Client: My target is RNA polymerase subunit sigma-24 from Actinomycetes, or possibly one domain of it. The site spans helices and loops, mixing hydrophobic and charged residues.

The target sequence is: MPEDEDPIRVIYDASYRRLVGQLYALCGNRGDAEDAVQEAFVQAVYHRRRFLEMDRPEAWLRTVALNRIRKGWRRRALARRVLSQSSAAAPDDGFGLDPDHVALVAALGRLTPVLRETFVLHYVIDLPVATVASELNVAEGTVKARLSRGRVALADLLSDREGADHV

The starting minibinder is: MSIPEKLKEEAEELYEKYGKDDPKMQEKAKKVRKIDYSGYPSFLDIFYLLYFYILLLQLKKKKNQ

Here is the predicted structure of the unmutated complex.
């Protein structure tokens, strides 16, 4: 039946889990990642004709979901000053993560939001430096510096874990 | 070339220079080499590749002390 083969549903079934995983790496919260991806698909339904004519509909969905998450970060930054909490986002084992994945997700959660966002956009979401710079409204040099600092910070965080286990 | 493919190439260079004689890095390299690059790698595979790359950067830094 044509209704059972809705093109947007086909894209949803093919891409939902991948999109949620990519956004989870960014925000550290499965619920927020799922909500953002679901909202992106709501926008795809609202803009159905335009969406189905796109060359890269998954990339558009990712951009919409990312923008939703970035808005949530600005709201949480304000709330953090009021609530004064340091909750570490624990990895959601619904993704079947092994200890090595858990270690990296935890280390990403310990980066500053600016470093984490830049790092995930480039390495996990596969955006070139120029595109990350445009998305974050910063110079390309700033993106490159943040990526370099992110790599150093992650290496230090993972060194503490690997050194404790491996001696 | 995609960023996962570039990251794989950089990681392999670092592995040959700094990690090939480390048994734990040898084990991780085997997992990285199983990643399917014919399409877009899965989230878990990209994360593992990134983890491997960062550990190799750590080894490079240690040897350059």
């Amino acid at each position: 039946m044509p209704e059972d083969e809705d093109p947007i549903r086909v894209i949803y079934d093919a891409s939902y889990r991948r999109l949620v995983g990519q956004l989870y790496a960014l925000c550290g919260n499965r619920g927020d990642a799922e909500d953002a991806v679901q909202e992106a698909f709501v926008q795809a339904v609202y803009h159905r004709r335009r969406f189905l004519e796109m060359d890269r509909p998954e990339a558009w969905l990712r951009t919409v979901a990312l923008n939703r998450i970035r808005k949530g970060w600005r709201r949480r930054a304000l709330a953090r000053r009021v609530l004064s909490q340091s909750s570490a986002a624990a990895p959601d084992d619904g993704f079947g993560l092994d200890p090595d994945h858990v270690a990296l997700v935890a280390a990403l959660g310990r980066l500053t939001p600016v470093l984490r966002e830049t790092f995930v956009l480039h390495y996990v979401i596969d955006l070139p430096v120029a595109t990350v710079a445009s998305e974050l409204n910063v110079a390309e040099g700033t993106v490159k510096a943040r990526l370099s600092r992110g790599r150093v910070a992650l290496a230090d965080l993972l060194s503490d874990r690997e050194g404790a286990d491996h001696v | 070339m995609s960023i996962p493919e570039k990251l794989k190439e950089e990681a392999e260079e670092l592995y040959e220079k700094y990690g090939k004689d480390d048994p734990k890095m040898q084990e991780k390299a085997k997992k990285v080499r199983k990643i399917d690059y014919s399409g877009y790698p899965s989230f878990l595979d990209i994360f593992y590749l990134l983890y491997f790359y960062i550990l190799l950067l750590q080894l490079k830094k240690k040897k350059n002390q």

Consultant: All structures and binding changes here are computed, with no measurement to confirm them. Each trial is compared with the incumbent, the best design so far. Replacements are in the binder, and the residues they contact are the target's.

Client: Tyrosine 51, in binder helix 3, hydrogen-bonds to Asp100 and lies against Leu104 and Leu158. What does tyrosine 51 to lysine do?

Consultant: It is predicted to weaken binding. No reliable pose emerges, but lysine may cover the leucines less well than a ring.

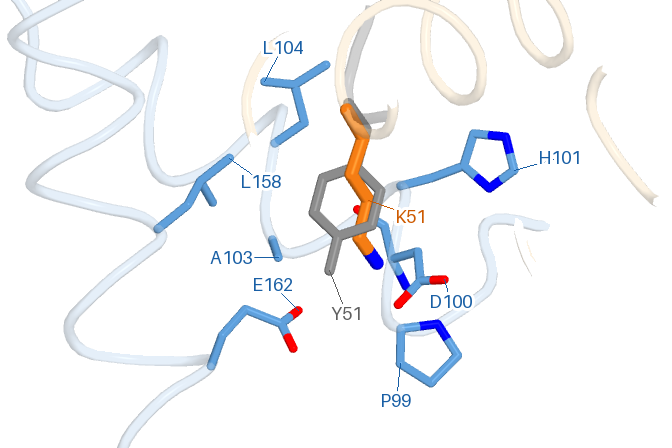
Tyrosine 51 (gray) to lysine (orange), overlaid on the earlier pose, with target Asp100, Leu104 and Leu158 in blue. Only one of the repeated predictions is pictured each time, with dashes for its possible hydrogen bonds; some don't hold up in repeat predictions, and the text doesn't count them.

Client: And leucine 44 to asparagine? The leucine touches Leu97 and His101, and its backbone hydrogen-bonds to His101.

Consultant: That is predicted to be neutral, so the incumbent stays. Asparagine loses Leu97 but keeps both interactions with His101, which may be the more important partner.

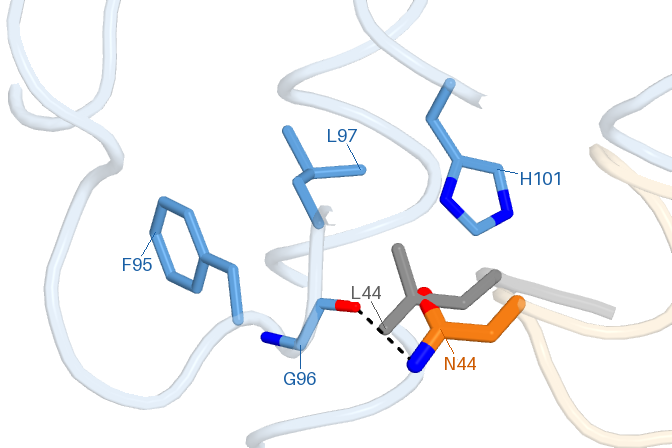
Leucine 44 to asparagine, near target Leu97 and His101.

Client: What about tyrosine 53 to methionine with lysine 61 to histidine? The tyrosine rests on Arg151, and the lysine forms a salt bridge with Asp156.

Consultant: The pair is predicted to bind worse. Its placement is uncertain, and either the lost ring or the lost charge could be responsible.

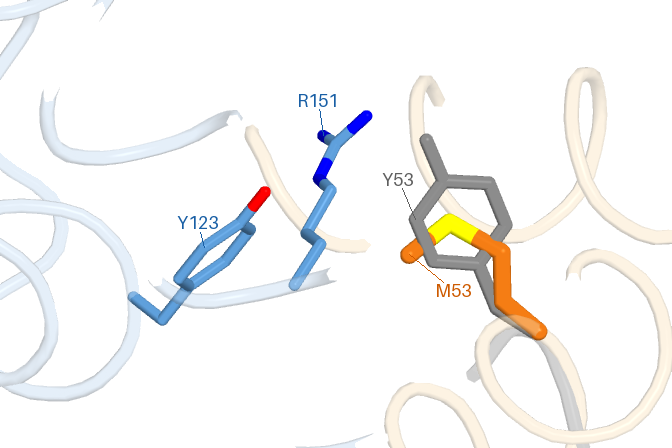
Tyrosine 53 to methionine, near target Tyr123 and Arg151.

Client: In a binder loop, tyrosine 40 touches Asp126. How does tyrosine 40 to aspartate fare?

Consultant: It is predicted to bind far better and becomes the incumbent. Aspartate forms a salt bridge with Arg18, binder Phe43 shifts toward Phe95, and binder Phe47 gains Tyr24. Charge pairing or the repacking could contribute.

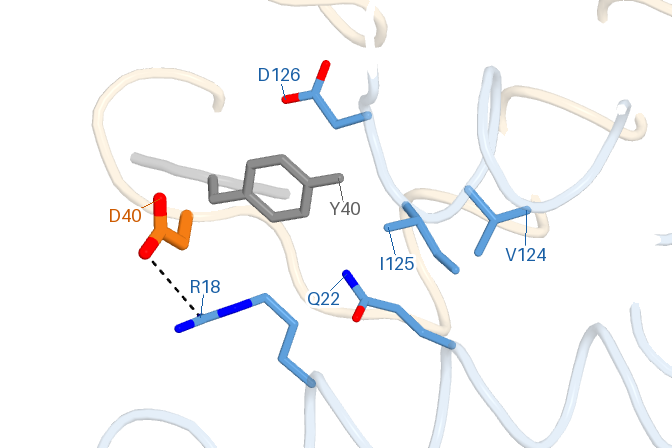
Tyrosine 40 to aspartate, near target Arg18 and Asp126.

Client: Take tyrosine 51 to leucine with glutamine 58 to leucine. The tyrosine now hydrogen-bonds to Glu162 as well as Asp100, and the glutamine to Ser159.

Consultant: Together they are predicted to impair binding. Those hydrogen bonds vanish and position 51 loses Leu104, while position 58 touches Ser159 and Val167. Neither replacement can be blamed alone.

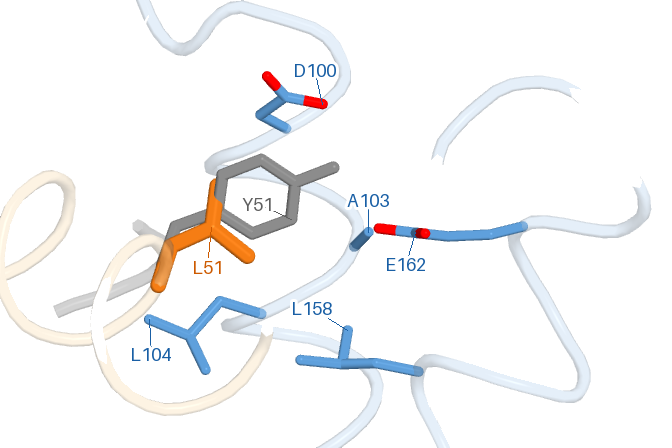
Tyrosine 51 to leucine, near target Asp100, Leu104 and Glu162.

Client: What of phenylalanine 43 to glutamine? The ring sits against Gly21 and Phe95.

Consultant: That is predicted to be strongly deleterious. Glutamine touches Gly21 and Gln22 but loses Phe95, and binder Phe47 loses Tyr24. A flexible amide is probably a poor substitute for a flat ring between a glycine and an aromatic residue.

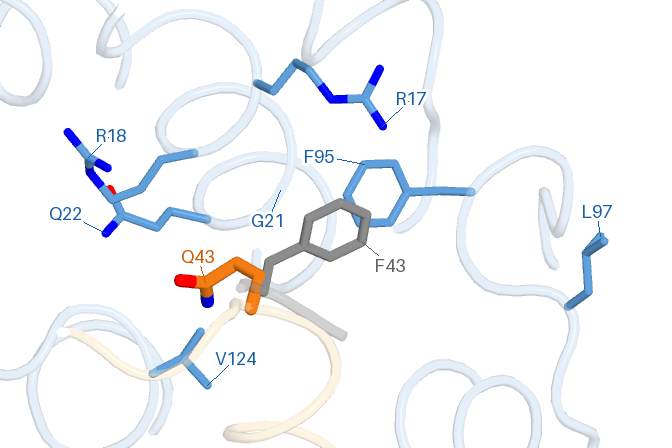
Phenylalanine 43 to glutamine, near target Gly21, Gln22 and Phe95.

Client: And glutamine 58 to isoleucine, where the glutamine hydrogen-bonds to Ser159?

Consultant: This is predicted to improve binding and is carried forward. Isoleucine touches Ala155, Leu158 and Ser159, so the added hydrophobic contact seems to outweigh the hydrogen bond.

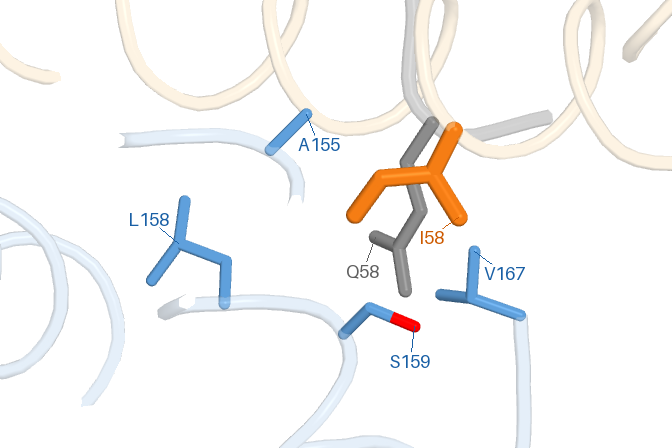
Glutamine 58 to isoleucine, near target Ala155, Leu158 and Ser159.

Client: How does tyrosine 51 to lysine do in this incumbent? The tyrosine still bonds to Asp100 and Glu162 and covers Leu104 and Leu158.

Consultant: It is predicted to bind far worse. Lysine makes a salt bridge with Asp100 but leaves both leucines, suggesting that a charge pair cannot make up for the ring's packing.

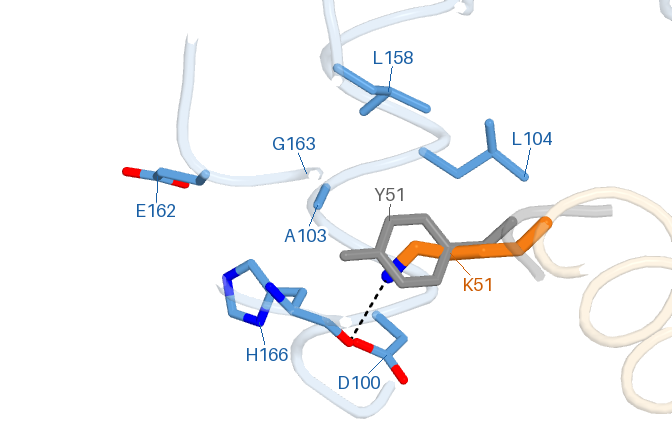
Tyrosine 51 to lysine, near target Asp100, Leu104 and Leu158.

Client: Binder leucine 55 only grazes Glu162. What happens with leucine 55 to serine?

Consultant: The replacement is predicted to be harmful. Serine makes no lasting contact, and packing shifts elsewhere, with binder Leu44 moving from His101 toward Leu97. Local contacts explain little, though serine may support the helix less well.

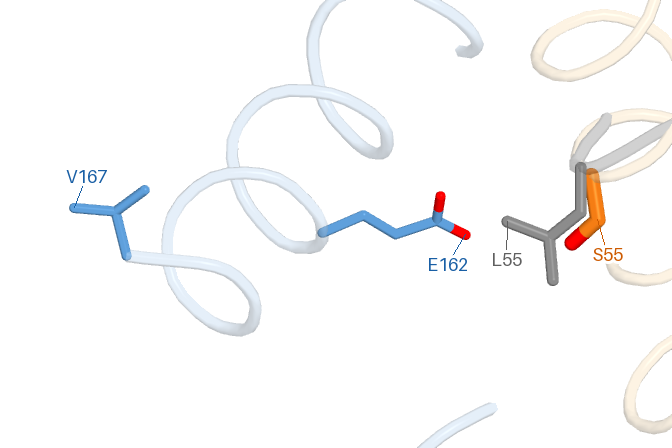
Leucine 55 to serine, near target Glu162 and Val167.

Client: Consider phenylalanine 47 to tyrosine with leucine 50 to isoleucine. The phenylalanine nestles among Tyr24, Ala25, His101, Leu104, Val105 and Val124; the leucine meets Leu104, Phe119 and Tyr123.

Consultant: The pair is predicted to strengthen binding, and both enter the incumbent. Tyrosine keeps the ring's contacts except Val124 and hydrogen-bonds to the backbone of Gly21 and Ala25. Isoleucine keeps leucine's partners. Anchoring by the hydroxyl is a plausible reason, but this trial does not isolate it.

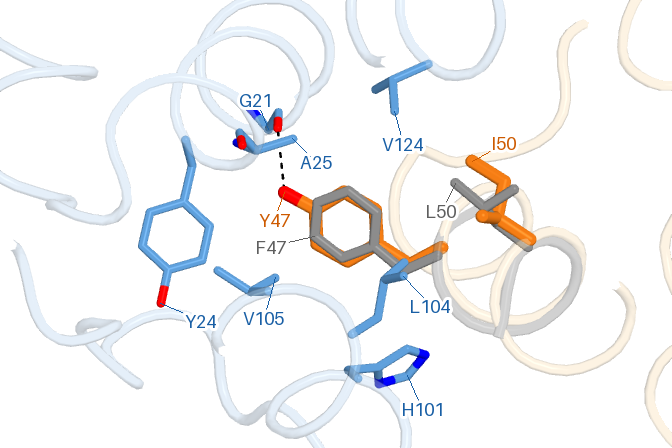
Phenylalanine 47 to tyrosine and leucine 50 to isoleucine, with target Gly21, Ala25 and Leu104.

Client: What about isoleucine 54 to phenylalanine? The isoleucine contacts Leu154, Ala155 and Leu158.

Consultant: It is predicted to weaken binding greatly. The ring adds Phe119 and Arg151, but binder Tyr51 loses its bond to Asp100, binder Leu57 loses Arg151, and binder Ile58 loses Ala155. The extra bulk probably wedges the helices apart.

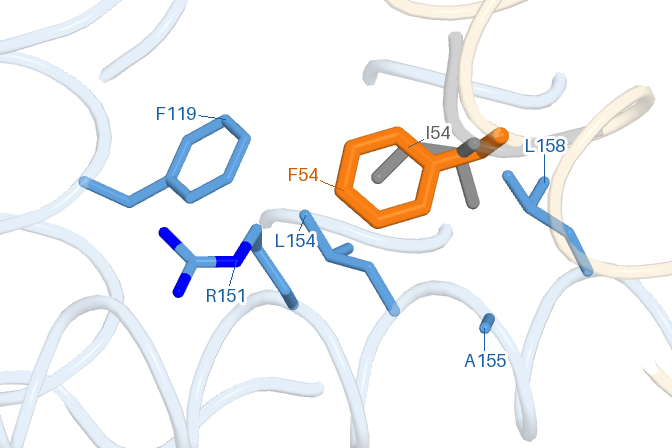
Isoleucine 54 to phenylalanine, near target Phe119, Arg151 and Ala155.

Client: And lysine 28 to asparagine with tyrosine 47 to arginine? The lysine, in helix 2, pairs with Asp100; the tyrosine bonds to Gly21 and Ala25 in its pocket.

Consultant: This variant is predicted to bind far worse and has no dependable pose. Putting a charge in a largely hydrophobic pocket may be costly, as may removing the salt bridge.

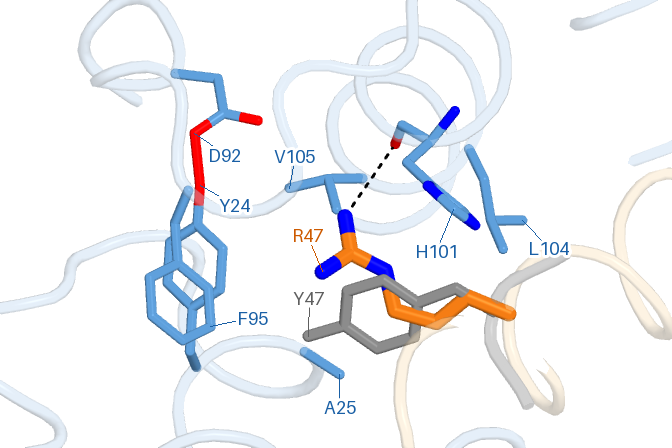
Tyrosine 47 to arginine, near target Tyr24, His101 and Val105.

Client: How about aspartate 40 to glutamate with isoleucine 58 to tryptophan? The aspartate now only brushes Arg18, while the isoleucine meets Ala155, Leu158 and Ser159.

Consultant: The combination is predicted to be neutral and is not kept. Glutamate forms a salt bridge with Arg18, while tryptophan retains only Ser159. Binder Lys24 gains a salt bridge with Asp165, and binder Lys28 loses its own with Asp100. Gains and losses may cancel.

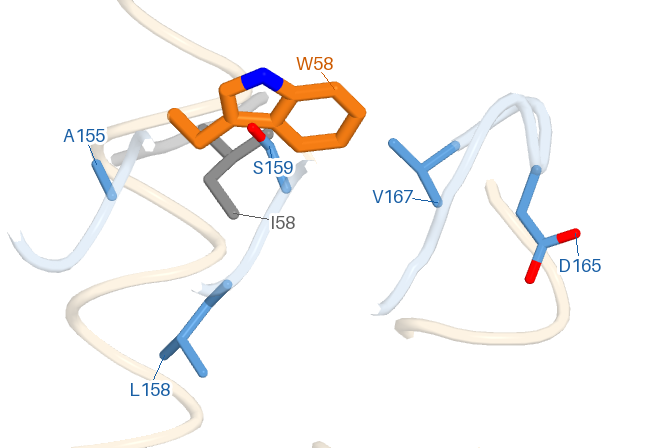
Isoleucine 58 to tryptophan, near target Ala155, Leu158 and Ser159.

Client: What does leucine 44 to serine do? The leucine meets His101 through both side chain and backbone.

Consultant: It is predicted to be very harmful. Only the backbone bond survives, and binder Tyr47 loses Tyr24 and its bond to Gly21. Since asparagine keeps the His101 packing, serine may simply be too small.

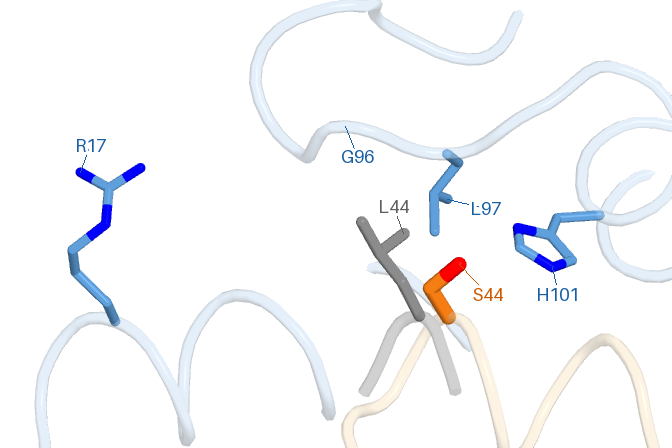
Leucine 44 to serine, near target Leu97 and His101.

Client: And tyrosine 51 to leucine by itself? Here the tyrosine bonds to Asp100 and touches Leu104 and Leu158.

Consultant: Leucine is predicted to impair binding. It touches only Asp100, without a hydrogen bond, so hydrophobicity alone apparently cannot replace tyrosine's reach and hydroxyl.

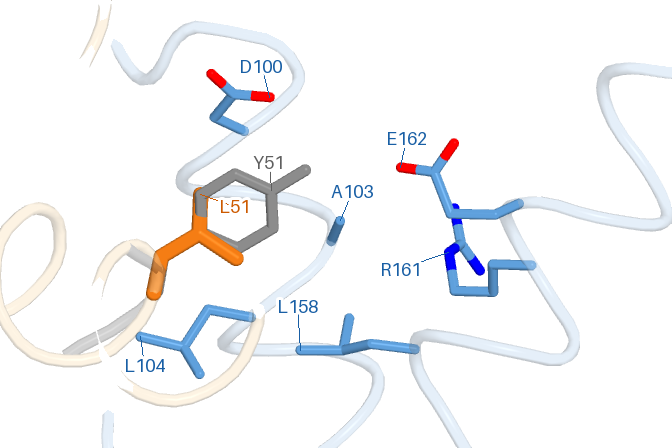
Tyrosine 51 to leucine, near target Asp100, Leu104 and Leu158.

Client: What about the reversal, aspartate 40 to tyrosine? The aspartate has just its faint contact with Arg18.

Consultant: It is predicted to be harmless, with no gain, and the incumbent stands. Tyrosine lies against Arg18 and Asp126. Aspartate's earlier large advantage may depend on the rest of the design; the contacts do not settle why.

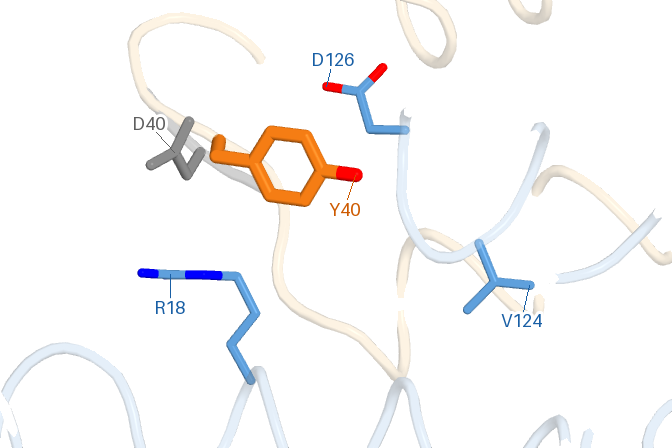
Aspartate 40 to tyrosine, near target Arg18 and Asp126.

Client: How does tyrosine 53 to glutamine fare? The ring rests on Arg151.

Consultant: The variant is predicted to bind far worse, and no trustworthy pose results. Aromatic rings can stack against arginine's flat, charged end, and losing that would also fit the methionine trial.

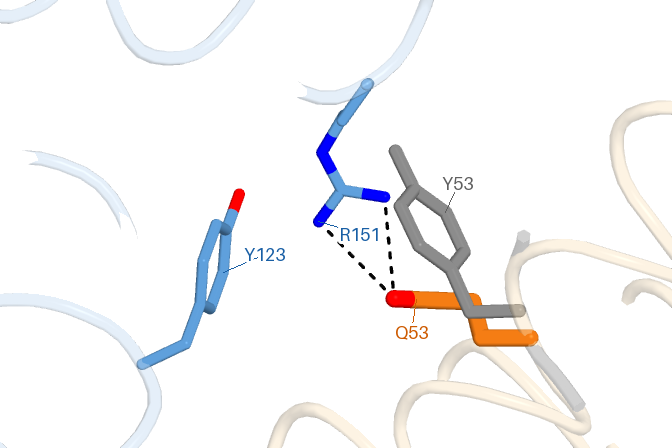
Tyrosine 53 to glutamine, near target Tyr123 and Arg151.

Client: Which design is best overall?

Consultant: The incumbent carrying tyrosine 40 to aspartate, phenylalanine 47 to tyrosine, leucine 50 to isoleucine and glutamine 58 to isoleucine. It is predicted to bind far better than the start, with a confidently modelled interface.

Its sequence is: MSIPEKLKEEAEELYEKYGKDDPKMQEKAKKVRKIDYSGDPSFLDIYYLIYFYILLLILKKKKNQ

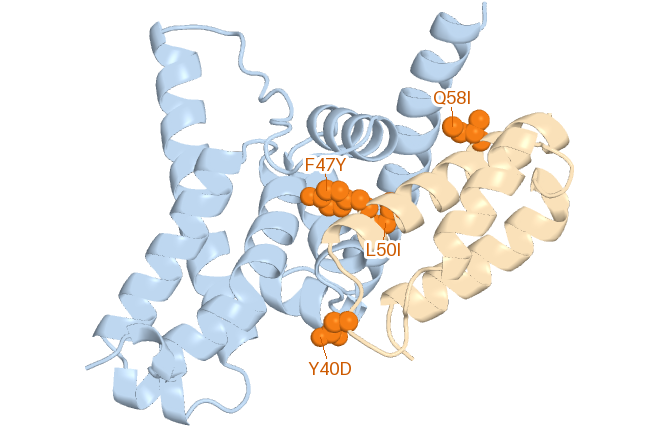
The final complex, with the target pale blue, the binder pale orange and the replaced side chains as orange spheres.

Client: So what does this target want from a binder?

Consultant: The predictions favor an interface carried by helix 3, with aromatic rings at binder positions 43, 47, 51 and 53. That means phenylalanine at 43 against Phe95, and tyrosines at 47 reaching the backbone of Gly21 and Ala25, at 51 spanning Asp100 and the nearby leucines, and at 53 against Arg151.

They also favor medium-sized aliphatic side chains at binder positions 50, 54 and 58, leucine over serine at 55, and enough size at 44 to rest on His101. Position 40 appears tolerant in the final design. They argue against serine at 44, glutamine at 43 or 53, lysine or leucine at 51, a bulky ring at 54 and, less certainly, arginine at 47.